A nanobody against a Mob kinase activator-like protein

The target, a Mob kinase activator-like protein from Anaeramoeba flamelloides: MNFFGRGGTKTFKKQKRFKEGTIRFNLHKQAFGFQDRNDFKSMVVLPKGEDINEWLAVNTIEFFNRVNVIYSIVADCCNSTTCPKMNAGKRYQYFWAEKGKIVETSAPEYIEKLLNWIEFVTENPRIFPPTENQKYPKKFKKIIRLIFKRLFRVFAHVYVTHLEEIREIGAEDHLNCCYKHFLYFITHFKLIKKKEMEPLQLINSTLLKTKKKKKKKKKKKKNL

The starting nanobody: EVQLQASGGGFVQPGGSLRLSCAASGATFSSYDMGWFRQAPGKEREFVSAITKTGSGTHYYADSVKGRFTISRDNSKNTVYLQMNSLRAEDTATYYCAWLRIDRFSATLSYWGQGTQVTVSS

Backbone model:
């Protein structure tokens, strides 16, 4: 089913898939194939005996796929009129920087450039080797940190600016589940600095505290 | 808690010069990249200039001001400066300073300072 049957848009990226019978297919299935939505803490851990770079690569590609789907849900509502600047609220504005220039863009323009860059990086065989017996770059984790920092900005924009549209479509639980998984992954591997996560600090606290609130609520019920 | 105070604005004739200052308080200034932005009435806020946190830092300029404006910083005084030369009427705006995080492919605006008015009129 195509969430994005809203004609005219060209921003939807083709979903990357792993060939059945490969180690990457099995790693993807282990990370994302069984969805007990509340056990992300264990799901993000590197499986015993597996290569860390293969694990990072498989997870990166799937989170990129998921961010593409999430943004496409609100793409018709995110245009140069409604979102003339790329931001996460009034205090956080994102600028595109390249070749000695800092450029203001609209949110859809920024996100298109961001997703195109990630697609280019993930399809580059010198960065993401196409087969298991090829070496990853020495600074592969640094590249992964850059990708995840930018993916976070899409979540930040969507949550702060487009949450009502997400709710109207009935996609809030899907967004929260995807973001919670993302949040556990970046926390486990220390991919994004606390300062970068400031725009969603309250949401992060709520998603990480959900288990604590359940425990405190059960204790209060028991005492009453 | 972090405050940015921009100053040095005023009225000036075309071709004149002004020097803007932005003093920071309540934070470790040397840990932040710094930038200048401006907004004219009825227009969108636009980037003017930025300087990275290192001592010899990389300097960034919008095309409209390159060659006329110079950004600098003095970490011992927690201050960033914008020297504006050869001012034109289109430079008329409120000028703002901000904390930035600049990386190779993007900059993030984290905090917004108070503005100072620059008016270039004959």

Residues are numbered sequentially along each chain. The nanobody's CDR3 loop paired backbone to backbone with the target's strand at Q93, F95 and A97, beside a basic helical patch of K149, R150 and R153 and near the target's K195, E196 and E198. Its framework lay against the target's K85, F95 and G100 to I102. All structures and effects on binding are computed estimates, untested by experiment.

The first round changed L to A at position 109, where leucine shared a backbone hydrogen bond with the target's Q93 and lay against Q93 and F95. The mutant scored above the start and became the template. Alanine kept the bond and the F95 contact, while neighboring S110 reached the target's Y92, suggesting that less bulk let the loop settle closer.

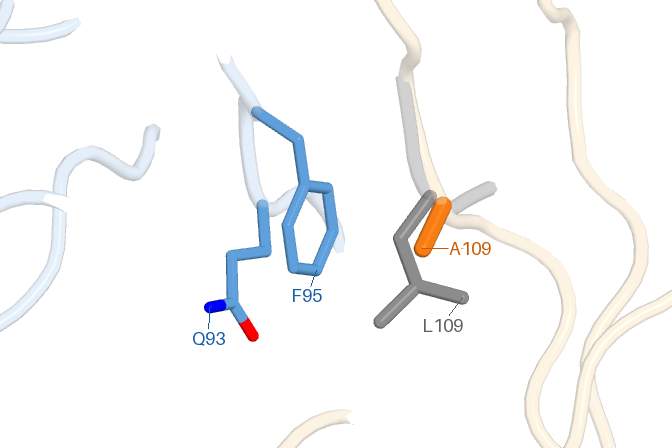
L to A at position 109 beside Q93 and F95, with the old side chain gray, the new one orange and target residues blue. Each close-up shows one of several predicted models, with close polar atoms joined by dashes; the text goes by what most predictions agree on, which may be fewer bonds.

Next came F to N at position 105. Phenylalanine rested on the target's L146 and R150, its backbone bonded to A97 and R150. The variant ranked far higher and was carried forward. Asparagine kept the A97 pairing and hydrogen-bonded to R150, and the binder's D103 gained a salt bridge to that arginine. A compact polar group probably suited this charged patch better than a ring.

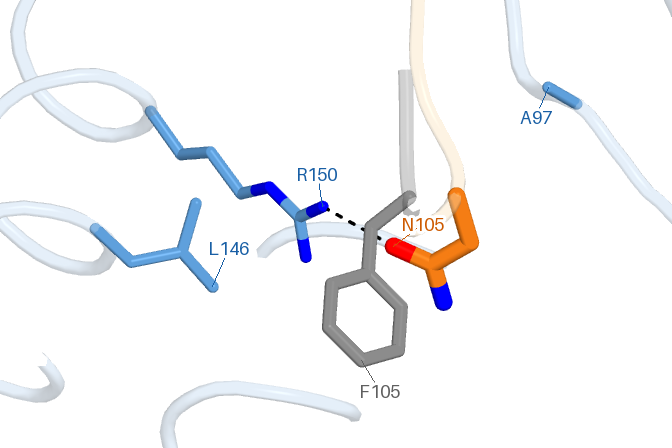
F to N at position 105, with the target's A97, L146 and R150.

R to D at position 104 replaced an arginine that only grazed the target's L146. Predicted binding was essentially unchanged, and the template stood. Aspartate merely brushed the target's A97, so this side chain seemed to contribute little with either charge.

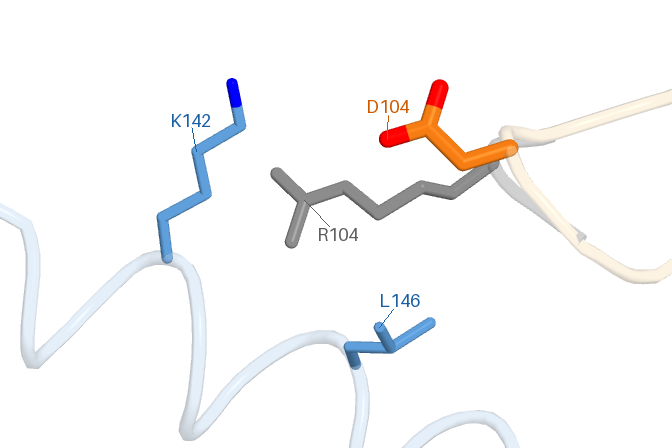
R to D at position 104, with the target's K142 and L146.

The fourth round paired D to L at position 103 with N to G at position 105. Aspartate had formed salt bridges with the target's K149, R150 and R153, and asparagine had bonded to A97 and R150. The pair scored far below the template. Leucine hardly reached the basic patch and glycine kept only the A97 pairing. Either loss could have been responsible.

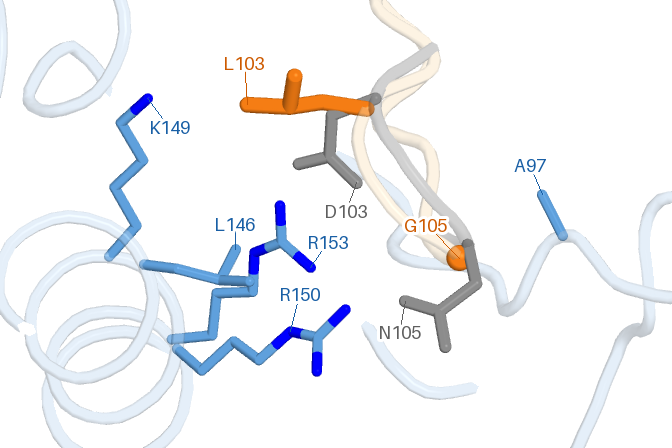
D to L at position 103 and N to G at position 105, with the target's A97, K149, R150 and R153.

A to W at position 109 followed, at the alanine that paired with the target's Q93 and touched F95. This was a much poorer predicted binder. No reliable pose emerged, perhaps because the indole could not fit against the strand.

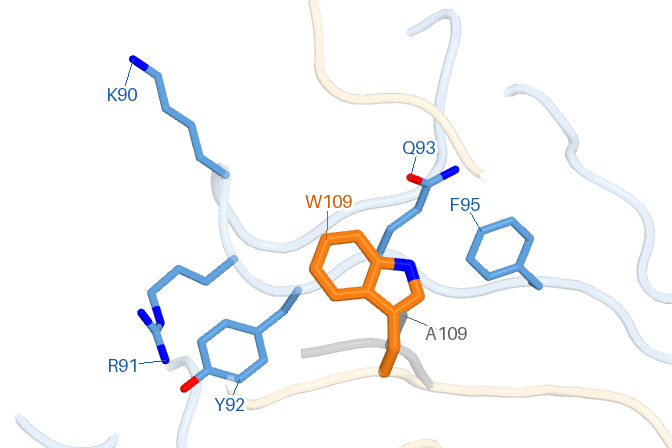
A to W at position 109, with the target's K90 to Q93 and F95.

With N to W at position 105, the asparagine bonded to the target's A97 and R150 was exchanged. The design ranked far lower. Tryptophan lay on the target's L146 as phenylalanine had, and the binder's D103 lost its bridge to R150. Hydrophobic contact apparently could not repay the disturbed polar network.

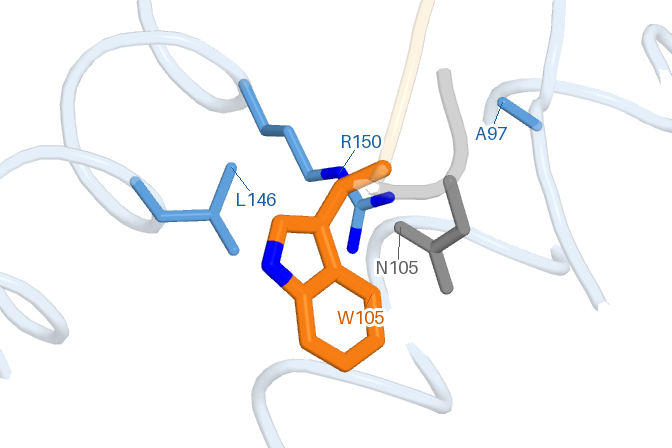
N to W at position 105, with the target's A97, L146 and R150.

The seventh round combined T to D at position 54, which had no steady target contact, with Y to E at position 111, where tyrosine hydrogen-bonded to the target's E198. Together they were predicted to strengthen binding, and both entered the template. D54 remained off the interface. E111 formed a salt bridge with the target's K195, although it sat near the like-charged E198 and the binder's Y32 let go of K195. The bridge was a plausible source of the gain, but neither mutation was tested alone.

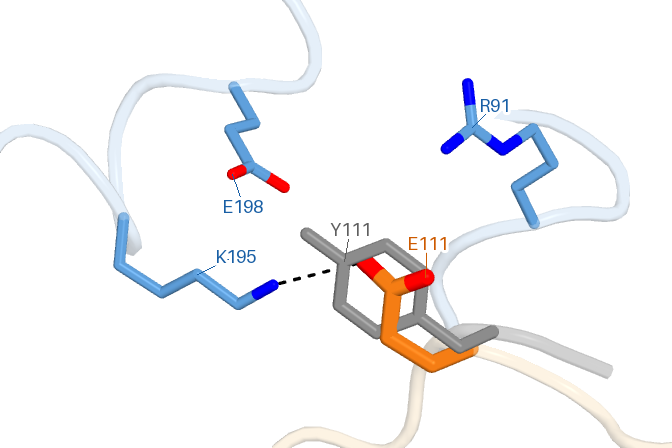
Y to E at position 111, with the target's R91, K195 and E198.

N to V at position 105 again replaced the partner of the target's A97 and R150. It scored far below the new template. Valine kept backbone bonds to both but had no polar side chain to offer, and the binder's D103 lost its bridge to R153. Compactness alone was evidently not enough.

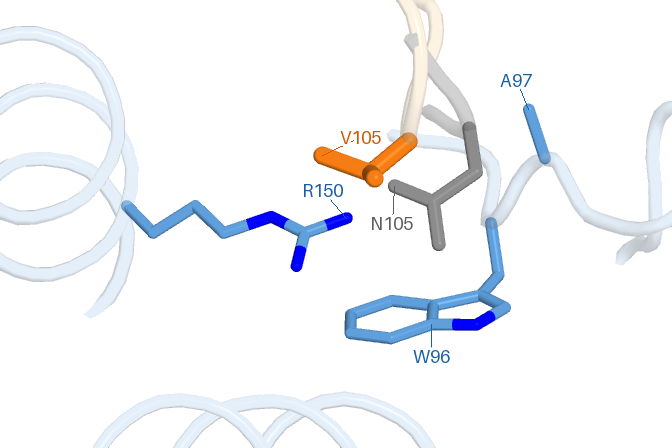
N to V at position 105, with the target's W96, A97 and R150.

N to T at position 105 put a hydroxyl in place of that same amide. Threonine was a much poorer predicted binder. It did hydrogen-bond to the target's R150, yet the binder's S106 lost its bond there and D103 lost R153. Asparagine's unbranched shape may have mattered as well as its polarity.

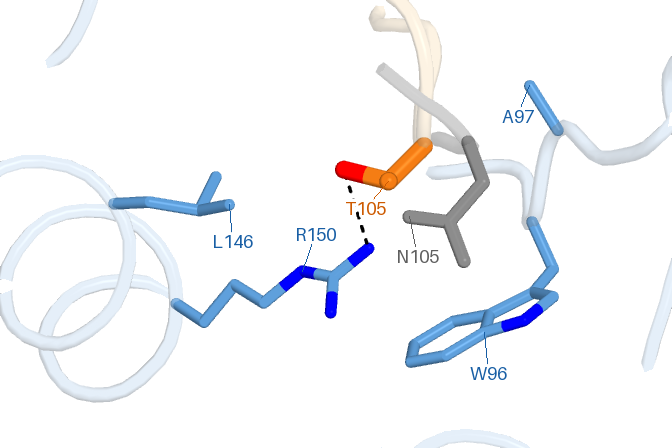
N to T at position 105, with the target's W96, A97, L146 and R150.

The tenth round made N to D at position 105, beside the target's R150, and E to Y at position 111, which had bridged to K195. The combination ranked lower. D105 formed a salt bridge with R150 while the binder's D103 and S106 lost their links to it, and Y111 returned to the target's E198. Competition between the aspartates, loss of the K195 bridge, or both could explain the decline.

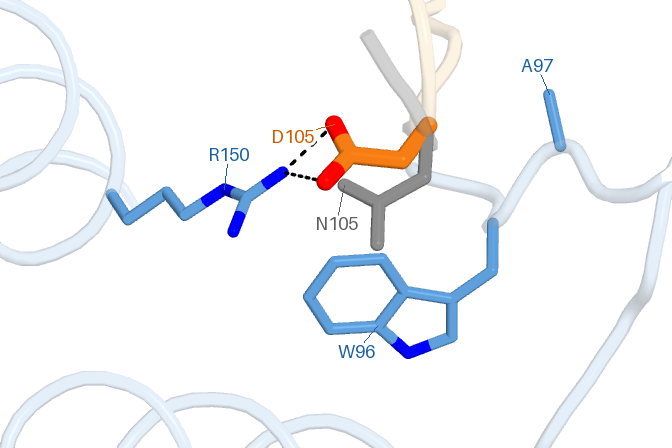
N to D at position 105, with the target's W96, A97 and R150.

T to L at position 108 altered a threonine lying against the target's Y94. The mutation was predicted to weaken binding greatly. Leucine touched both Y92 and Y94, but the binder's D103 lost R153 and S106 lost R150, as though the added bulk had displaced the loop.

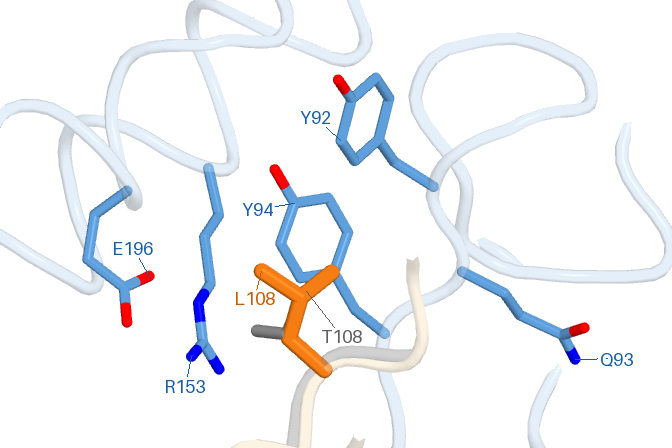
T to L at position 108, with the target's Y92 to Y94, R153 and E196.

R to L at position 104 was then joined by S to Q at position 106. Arginine had skimmed the target's A97 and L146, while serine touched W96 and hydrogen-bonded to R150 and R153. The double mutant scored below the template. Leucine stayed peripheral, and glutamine kept serine's partners and added a bond to the target's Y110. The binder's D103 lost R153, however, possibly crowded by the longer side chain, though the two mutations were not separated.

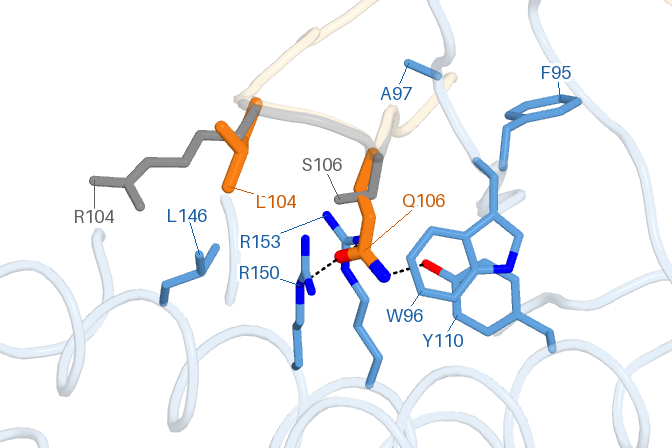
R to L at position 104 and S to Q at position 106, with the target's W96, Y110, L146, R150 and R153.

The thirteenth round introduced S to Y at position 106, between the target's W96, R150 and R153, and S to Y at position 110, against Y92. This design ranked far lower. The first tyrosine traded its arginine hydrogen bonds for one to the target's K149, and the second reached K195 and E196. The broader contact apparently did not offset those lost bonds and the broken bridge from the binder's D103 to R153.

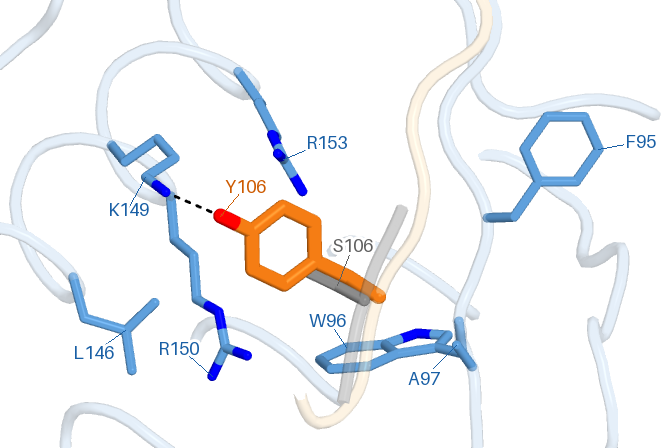
S to Y at position 106, with the target's W96, K149, R150 and R153.

S to Y at position 106 was also tried alone, at the serine bonded to the target's R150 and R153. It scored far below the template. The ring lay against W96 and R153 without hydrogen bonding, and the binder's D103 lost both arginines. This mutation was thus sufficient for a large drop, probably by crowding the basic patch.

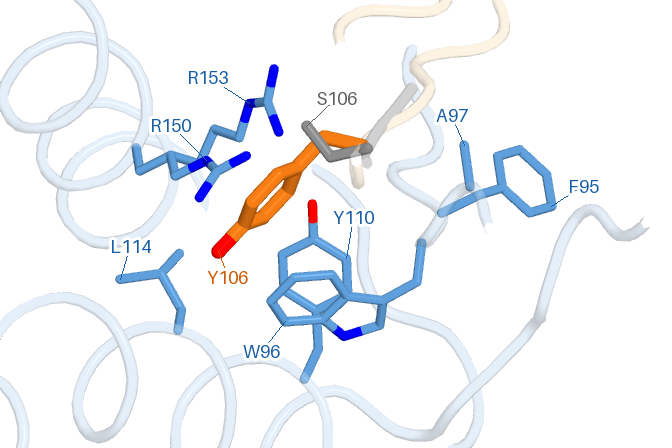
S to Y at position 106, with the target's W96, Y110, R150 and R153.

R to W at position 101 came with D to M at position 103. Arginine had formed a salt bridge with the target's E196, and aspartate with K149, R150 and R153. The result was a far poorer predicted binder, with no dependable pose. Removing both charges probably left the loop poorly anchored, though their shares were unknown.

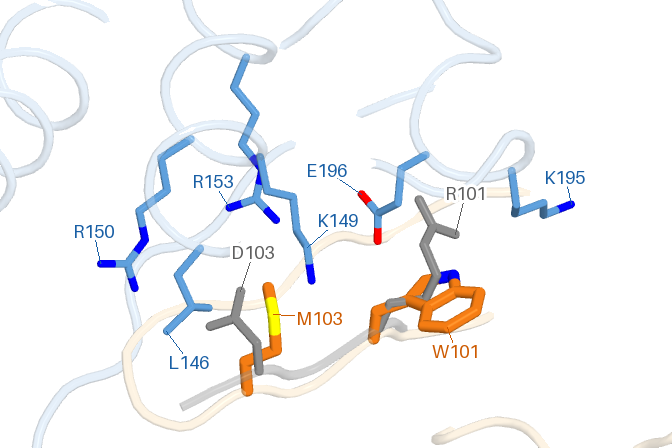
R to W at position 101 and D to M at position 103, with the target's K149, R150, R153, K195 and E196.

A to Y at position 109 revisited the alanine beside the target's Q93 and F95. It ranked far lower. Tyrosine touched both but lost the backbone bond to Q93, and the binder's N105 lost its bond to R150. Bulk here seemed to pry the paired strands apart.

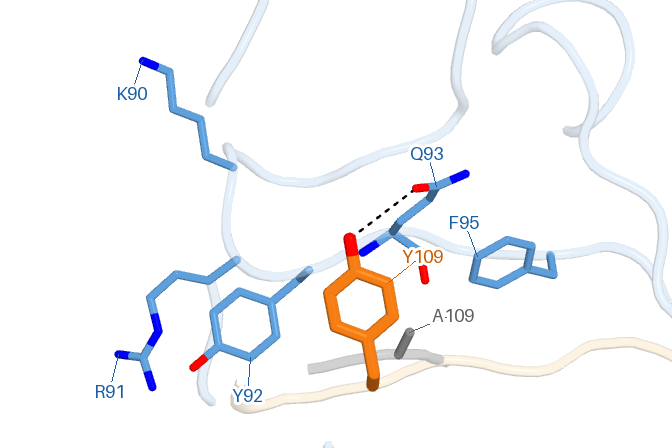
A to Y at position 109, with the target's K90 to Q93 and F95.

The best design was the template from the seventh round, carrying D54, N105, A109 and E111. It ranked far higher than the start and had a confidently modeled interface.

Its sequence: EVQLQASGGGFVQPGGSLRLSCAASGATFSSYDMGWFRQAPGKEREFVSAITKDGSGTHYYADSVKGRFTISRDNSKNTVYLQMNSLRAEDTATYYCAWLRIDRNSATASEWGQGTQVTVSS

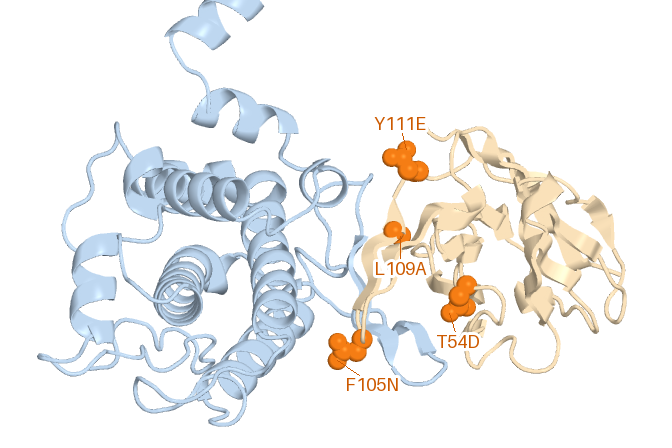
The final complex, with the target pale blue, the binder pale orange and side chains that differ from the start as orange spheres.

The predictions favored a CDR3 whose backbone at positions 105, 107 and 109 paired with the target's A97, F95 and Q93, with small alanine at binder position 109 and threonine at 108. The target's K149, R150 and R153 were best met by the binder's D103, N105 and S106: an acid supported by compact hydrogen-bonding neighbors. The binder's R101 and E111 complemented the target's E196 and K195, though neither was tested alone, and position 104 tolerated charge reversal. Framework F37, F47, Y60 and D63 supplied further contacts that were never varied. The models disfavored aromatic rings at binder positions 105, 106 and 109, branched residues at 105, leucine at 108, and added contact that came at the expense of strand pairing or the salt bridges of D103.